Student: The target is a DUF4160 domain-containing protein from Gammaproteobacteria, possibly just one domain of it: MISTFRDYELQDKNHCHAHIEVNPTGLLDVDIIEKNEHHQTELCDISFEKLDGKTRIKGKEAQHQWQMDLDDRDATELHHLISEANEEYEILMRDL

The starting binder is this antibody Fv: VH: QITLKESGPTLVKPTQTLTLTCTVSGFSLTDDGVHWIRQPPGKALEWLGVIRYSGEKRYNAAFMSRLTITKDNSKNQVVLTMNNMDPVDTATYYCARENSKIIALDYWGQGTLVTVSS VL: DIQMTQSPSSLSASVGDRVTITCKASQDISIALAWYQQKPGKAPKLLIYDASIRLTGVPDRFSGSGYGTDFTFTISSLQPEDIATYFCQQDVKSPYTFGQGTKLEIK

A model of the two together, with the target as the first chain:
Amino acid sequence: MISTFRDYELQDKNHCHAHIEVNPTGLLDVDIIEKNEHHQTELCDISFEKLDGKTRIKGKEAQHQWQMDLDDRDATELHHLISEANEEYEILMRDL
Amino acid sequence: QITLKESGPTLVKPTQTLTLTCTVSGFSLTDDGVHWIRQPPGKALEWLGVIRYSGEKRYNAAFMSRLTITKDNSKNQVVLTMNNMDPVDTATYYCARENSKIIALDYWGQGTLVTVSS
Amino acid sequence: DIQMTQSPSSLSASVGDRVTITCKASQDISIALAWYQQKPGKAPKLLIYDASIRLTGVPDRFSGSGYGTDFTFTISSLQPEDIATYFCQQDVKSPYTFGQGTKLEIK
């Protein structure tokens, strides 16, 4: 099981860049480079909302919330990577 | 247990307004969206519209002039209103949950047949 | 609008057969495709999303593949309980259109 890494341009005013790690242990790591922001959220706490011309990704935890906007093509890729990682994680938990 | 159930009139006269209510259970309308889909007898499924968890709405342009989708999060209800019904609008109407984590319609109501005739 | 064309419209197969249904999109939808099963008189049921990801609890005999415009749904070993109509749907661009359906029967 190997982490997958991606770099995306955000659909925000400043076109910041996010370095993304999809961890097979069930975590998403997001580094927004220009802002020196780091977020780590369980994959099961990530949600998506299609907006006009972009997709919003939300990380929702008890005491921490963050969001980022990606173009629809990048969001589709990330959604797929998270879905694949979740499927692998659930298979592992079933075997324990 | 996640469920959706369509309710409303099963017979509507031409030119009348159809109002259907989708009552949801087992999830919050603030977390997930609801789509409306219909199927005329013997024909393909037709997507009508969506109201997403945030309240954002999208409608099929073919129905946009006479279609309204609203919701009440506290009542767990999503309401479809379609004006100026015609016999060609005879179909089974479904509501379905858009799971915001997988962006797919993972739970559907059983559907309700609406007949439009004189 | 993006048109979704399924093939075949109907088919008959024997228990244990490999069954293949195709779905073709009129324009590129990347992997934004779902497959549904609907038994007579029952609600539709999601099987596969993102072209290839099985929903939790869906048996391994169901699979999907494809990218862009050409998509395939496969039942590796047909079971009696698989009698249904199967639909594809794209979710990239509103209206989120469906294929016309494929009716599967056991002979």

Where do they meet?

Tutor: All the structures and binding effects here come from computation, and none has been measured at the bench. Numbering is sequential along each chain; H: and L: mark the antibody's heavy and light chains, and target residues have no prefix.

The site includes a strand, Ile46 to Leu51, and a helical face running from Asp72 to Glu87. CDR-H2 meets the strand, the light chain mostly covers the helix, and CDR-H3 touches both.

Student: Taking the start as the current lead, what does H:I103T do?

Tutor: H:Ile103, in CDR-H3, rests against Phe48, Lys50 and His79. The mutant ranks far lower. It cannot be placed reliably on the target, so its contacts are unknown, but threonine may be too small and polar to bridge strand and helix.

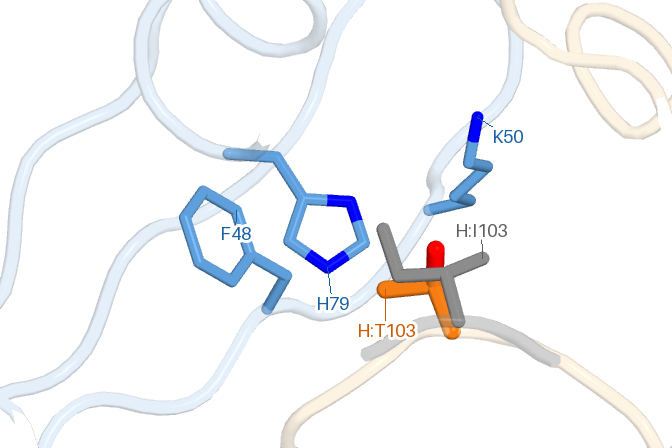
H:I103T beside Phe48, Lys50 and His79, with the old side chain gray, the new one orange and target residues blue. Each close-up shows one of several predicted models, with close polar atoms joined by dashes; the discussion ignores those that don't recur across predictions.

Student: What about L:T56S?

Tutor: L:Thr56, in CDR-L2, has no consistent contact with the target. The ranking hardly moves, and the swap is not kept. Serine finds no steady partner either, which probably explains this, although H:Lys101 loses its hydrogen bond to the Cys44 backbone.

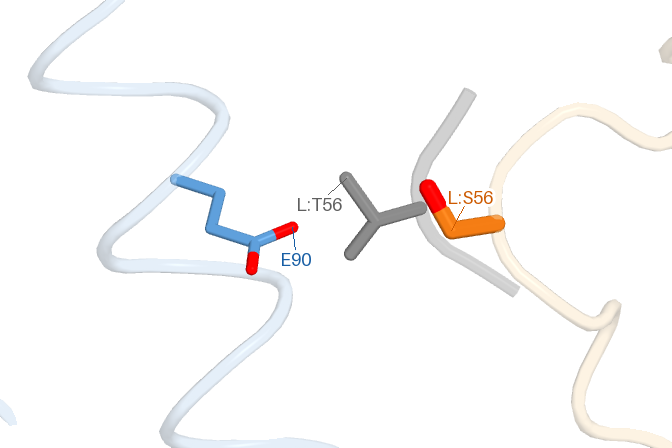
L:T56S, shown with the target's Glu90.

Student: And H:R58M?

Tutor: H:Arg58, in CDR-H2, only grazes Leu51. This mutant is a better predicted binder and becomes the current lead. Methionine brushes Leu51 and Asp52, while the framework residue L:Tyr49 loses contact with Ser83. An uncharged side chain may suit the neighboring leucine, but such faint contacts explain little.

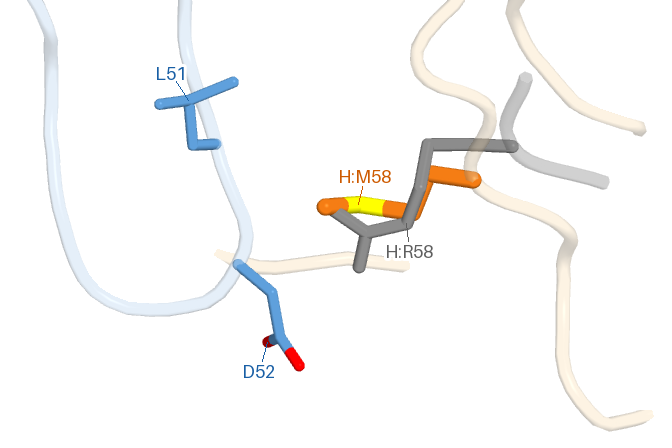
H:R58M near the target's Leu51 and Asp52.

Student: How does L:D91Q fare?

Tutor: L:Asp91, in CDR-L3, holds Lys50 through a salt bridge and a hydrogen bond from its own backbone. The modelled interaction gets weaker. Glutamine keeps only the backbone bond; either the missing charge or the extra length could be responsible.

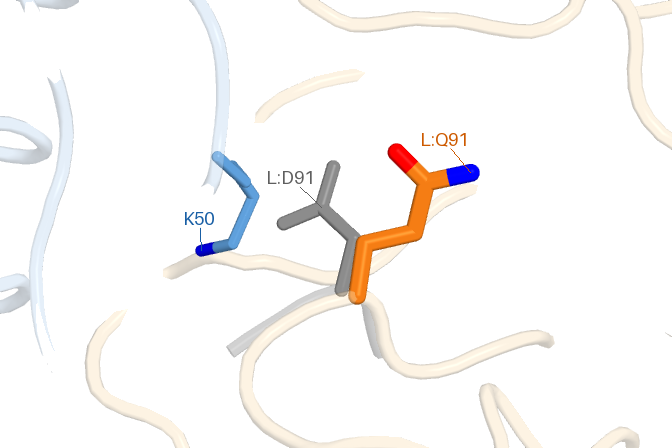
L:D91Q beside the target's Lys50.

Student: What happens with L:I31T?

Tutor: L:Ile31, in CDR-L1, lies against Thr76 and His80 on the helix. The mutant ranks higher and takes over as the current lead. Threonine touches just His80, and L:Asp50 moves its hydrogen bond from His79 to His80 while contacting both. A smaller, more polar neighbor may let that aspartate settle against the histidines.

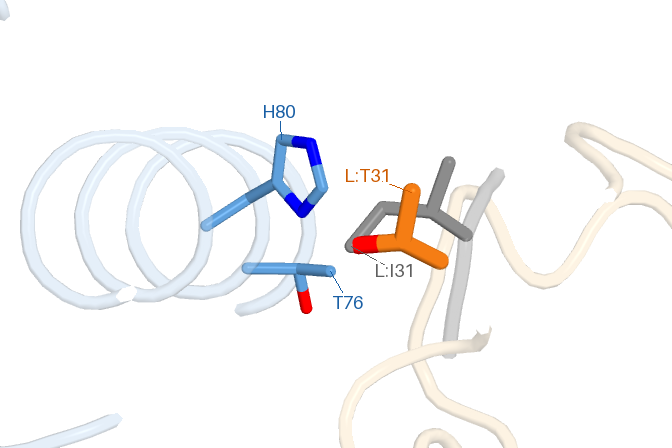
L:I31T with the target's Thr76 and His80.

Student: And H:I102S?

Tutor: H:Ile102, in CDR-H3, hydrogen-bonds to His79 through its backbone. The result is a much poorer predicted binder. Serine loses the bond and scarcely reaches His79. It has the same backbone atoms, so the inference is that isoleucine's branched side chain helps hold the loop in position.

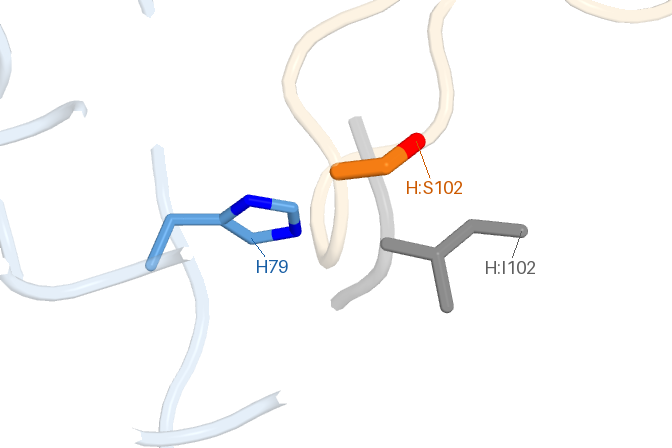
H:I102S beside the target's His79.

Student: What does L:D91W do?

Tutor: L:Asp91 still has its salt bridge and backbone bond to Lys50. Tryptophan is inferior by the score. The backbone bond survives without the salt bridge. Elsewhere, L:Tyr96 meets Lys50 and the H:Lys101 backbone bonds to His79, but H:Ser54 loses a backbone bond to Glu49. The bulky ring may be shifting the interface.

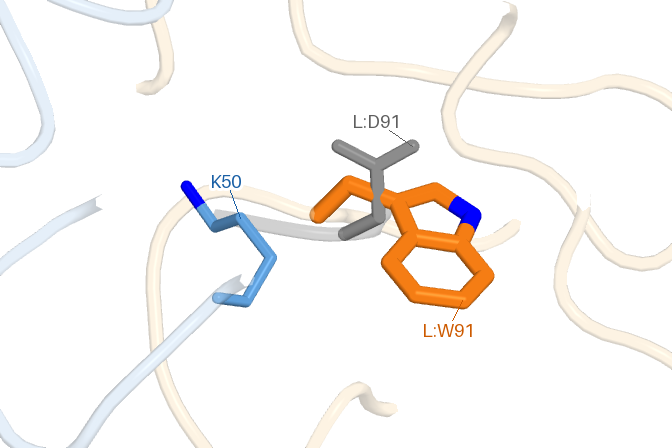
L:D91W beside the target's Lys50.

Student: How about L:D50L?

Tutor: L:Asp50, in CDR-L2, sits against His79 and His80 and hydrogen-bonds to the latter. This mutant ranks lower. Leucine touches both rings, but its side chain cannot form a hydrogen bond. A new bond from the H:Lys101 backbone to His79 apparently does not compensate.

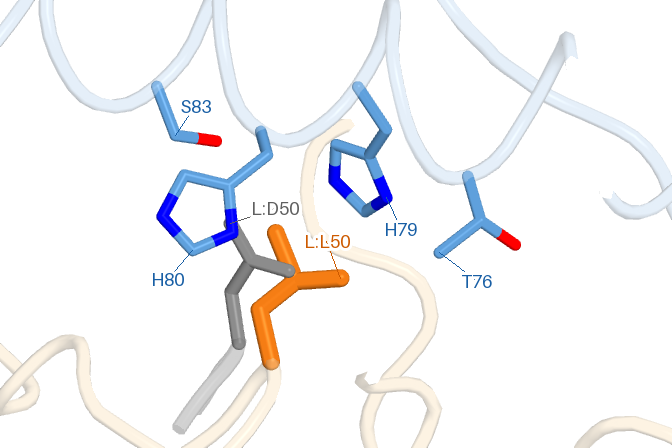
L:D50L among the target's Thr76, His79, His80 and Ser83.

Student: And L:I53F, in the same loop?

Tutor: In the current lead, L:Ile53 leans on Ser83. The modelled interaction gets stronger, so the swap is carried forward. Phenylalanine reaches His80, Ser83, Glu84 and Glu87. Its broad ring probably covers successive turns of the helix more fully.

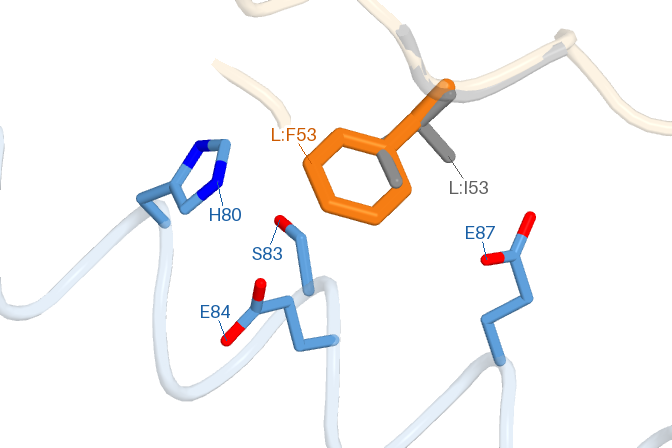
L:I53F with the target's His80, Ser83, Glu84 and Glu87.

Student: What comes of H:S100E?

Tutor: H:Ser100, in CDR-H3, pairs backbone to backbone with Phe48. The mutant is far inferior by the score. Glutamate keeps that hydrogen bond and adds packing against Phe48, while H:Ser54 loses its backbone bond to Glu49. A longer, negatively charged side chain may be costly beside a nonpolar ring and the acidic Glu49.

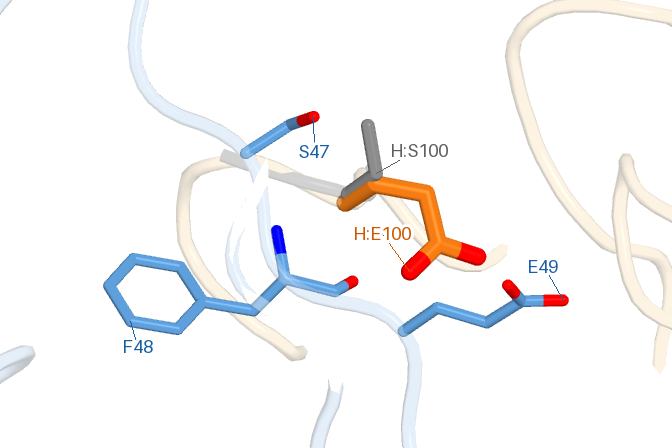
H:S100E along the target's Ser47, Phe48 and Glu49.

Student: And H:E56Y?

Tutor: H:Glu56, in CDR-H2, rests on Leu51. The mutant ranks about level, so the current lead stands. Tyrosine touches the same leucine, suggesting that either side chain can supply this contact.

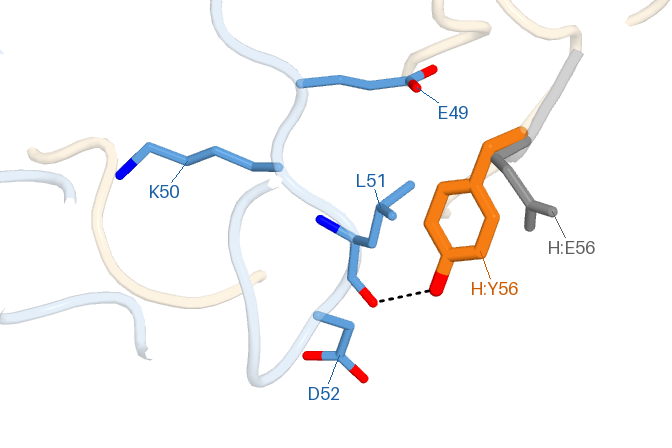
H:E56Y near the target's Glu49, Lys50, Leu51 and Asp52.

Student: What does H:I103T do in the current lead?

Tutor: H:Ile103 still spans Phe48, Lys50 and His79. Threonine gives a poorer predicted binder here too, though the drop is smaller. Only the Phe48 contact remains, supporting the idea that isoleucine's nonpolar bulk links strand and helix.

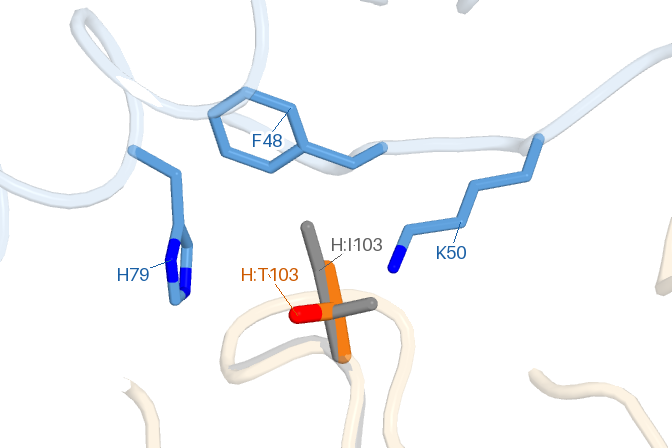
H:I103T with the target's Phe48, Lys50 and His79.

Student: How does L:V92L compare?

Tutor: L:Val92, in CDR-L3, just skims Lys50 and Asp72. The mutant is superior by the score and becomes the current lead. Leucine settles against Asp72 and Arg73, and the L:Asp28 backbone gains a hydrogen bond to Arg73, though H:Tyr53 loses contact with Lys58. The extra carbon likely closes a gap to the helix.

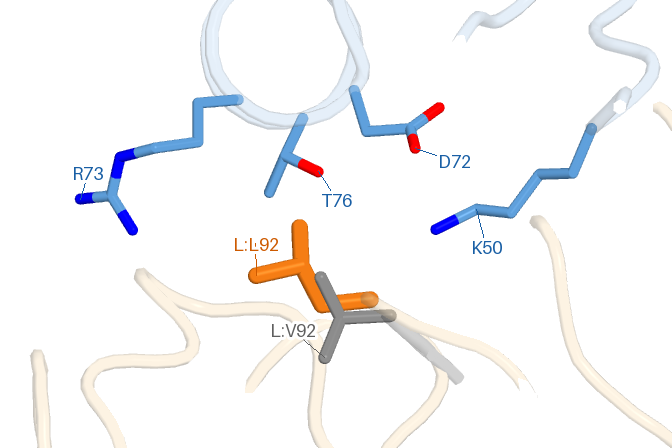
L:V92L among the target's Lys50, Asp72, Arg73 and Thr76.

Student: What about H:S54K?

Tutor: H:Ser54, in CDR-H2, hydrogen-bonds to Glu49 through both backbone and side chain. The modelled interaction gets much weaker. Despite its positive charge, lysine leaves Glu49 and merely brushes Gln67. H:Tyr53 gains packing and a hydrogen bond with Lys58, but H:Glu56 comes close to the like-charged Glu49, and L:Asp28 loses its backbone bond to Arg73. Lysine is probably too long to reproduce serine's close fit.

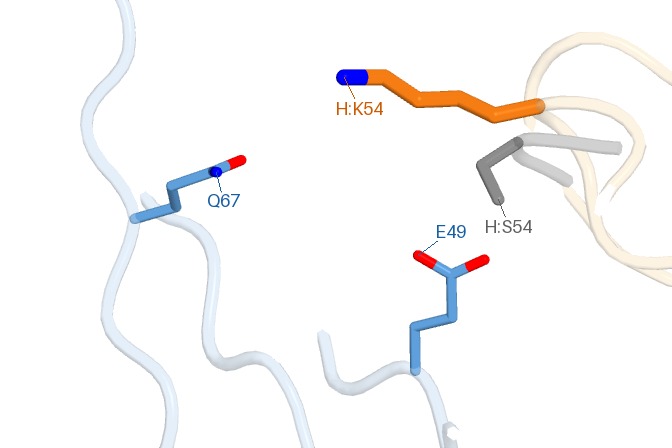
H:S54K with the target's Glu49 and Gln67.

Student: And next door, H:Y53H?

Tutor: H:Tyr53 lies against Glu49. Predicted binding is essentially unchanged, and tyrosine stays. Histidine keeps that contact and adds packing and a hydrogen bond with Lys58. The contacts alone do not explain why this brings no gain.

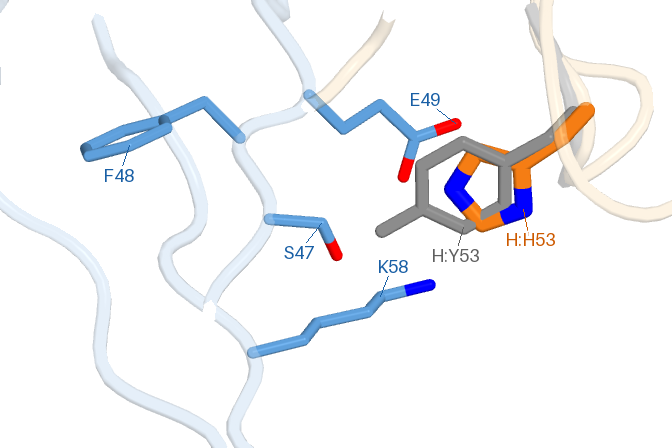
H:Y53H near the target's Ser47, Phe48, Glu49 and Lys58.

Student: What happens with L:D91S?

Tutor: This replaces the aspartate that holds Lys50 by a salt bridge and a backbone bond. The mutant ranks about the same and is not adopted. Serine makes only glancing contact with Lys50, so the salt bridge looks dispensable. Since glutamine and tryptophan both rank lower, small size may matter more than charge here.

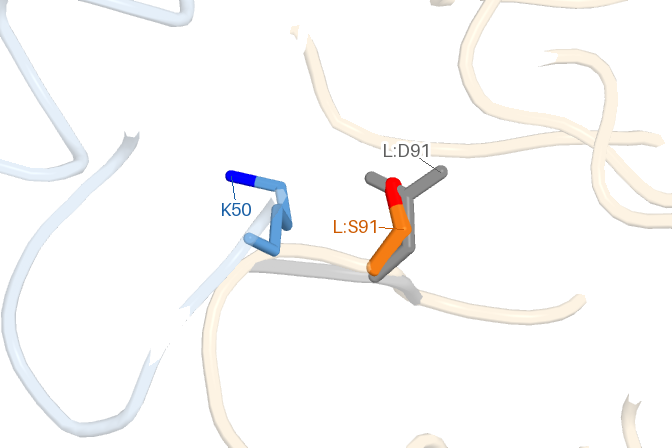
L:D91S beside the target's Lys50.

Student: And L:D50E?

Tutor: L:Asp50 contacts His79 and His80, with its hydrogen bond going to His80. Glutamate makes a poorer predicted binder. It touches and bonds to His79 alone, while L:Thr31 picks up a bond to His80 and H:Tyr53 meets Lys58. Together with the leucine result, this suggests that both aspartate's length and its polarity count.

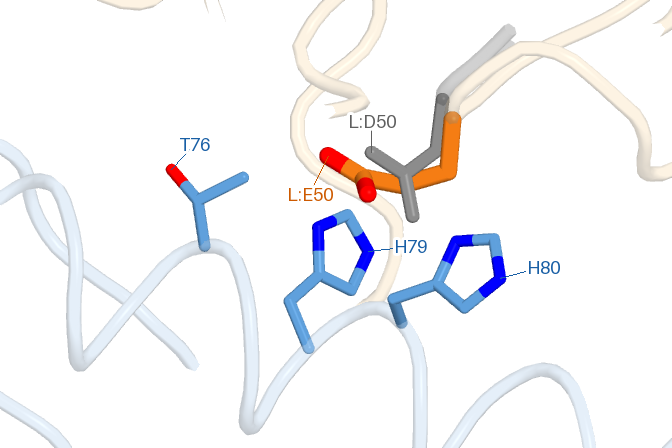
L:D50E with the target's Thr76, His79 and His80.

Student: How does L:F53R fare?

Tutor: L:Phe53 covers His80, Ser83, Glu84 and Glu87. The mutant ranks lower. Arginine forms salt bridges with Glu84 and Glu87 and still lies against Ser83 and Glu84, but loses the packing with His80 and Glu87. Surface salt bridges compete with water and may be worth less than the ring's coverage.

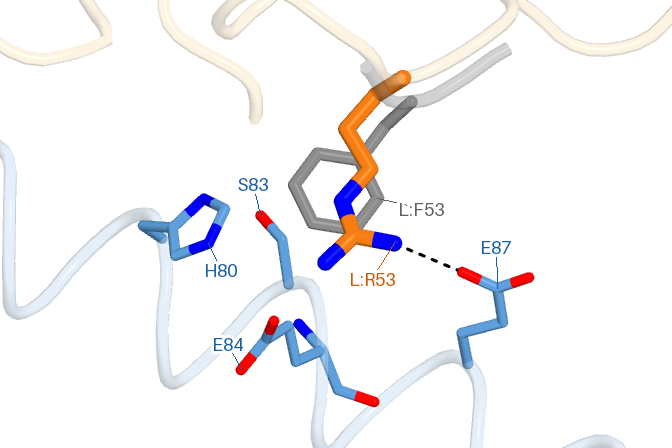
L:F53R with the target's His80, Ser83, Glu84 and Glu87.

Student: Which design is best overall?

Tutor: The one carrying H:R58M + L:I31T + L:I53F + L:V92L. It ranks far higher than the start, and its interface is predicted with confidence. Its sequence is: VH: QITLKESGPTLVKPTQTLTLTCTVSGFSLTDDGVHWIRQPPGKALEWLGVIRYSGEKMYNAAFMSRLTITKDNSKNQVVLTMNNMDPVDTATYYCARENSKIIALDYWGQGTLVTVSS VL: DIQMTQSPSSLSASVGDRVTITCKASQDISTALAWYQQKPGKAPKLLIYDASFRLTGVPDRFSGSGYGTDFTFTISSLQPEDIATYFCQQDLKSPYTFGQGTKLEIK

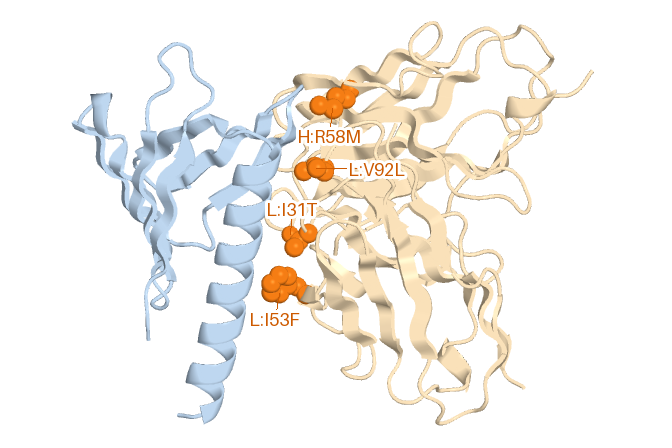
The final complex, with the target pale blue, the binder pale orange and side chains that differ from the start as orange spheres.

Student: So what does this target want from a binder?

Tutor: Along the strand, the predictions favor small residues that hydrogen-bond at close range: H:Ser54 at Glu49, and H:Ser100, through its backbone, at Phe48. They prefer methionine to arginine at H:58, which ends up against Leu51 and Asp52. In CDR-H3 they favor H:Ile102 at His79 and H:Ile103 between strand and helix.

On the helix, they favor short polar side chains by the histidines, L:Thr31 and L:Asp50, flanked by the nonpolar L:Phe53 and L:Leu92. Aspartate or serine suits L:91, while H:53, H:56 and L:56 each tolerate the one alternative tried.

They argue against long charged residues at H:54 and H:100, smaller polar ones at H:102 and H:103, added bulk at L:91, leucine or glutamate at L:50, and trading the ring at L:53 for arginine's salt bridges.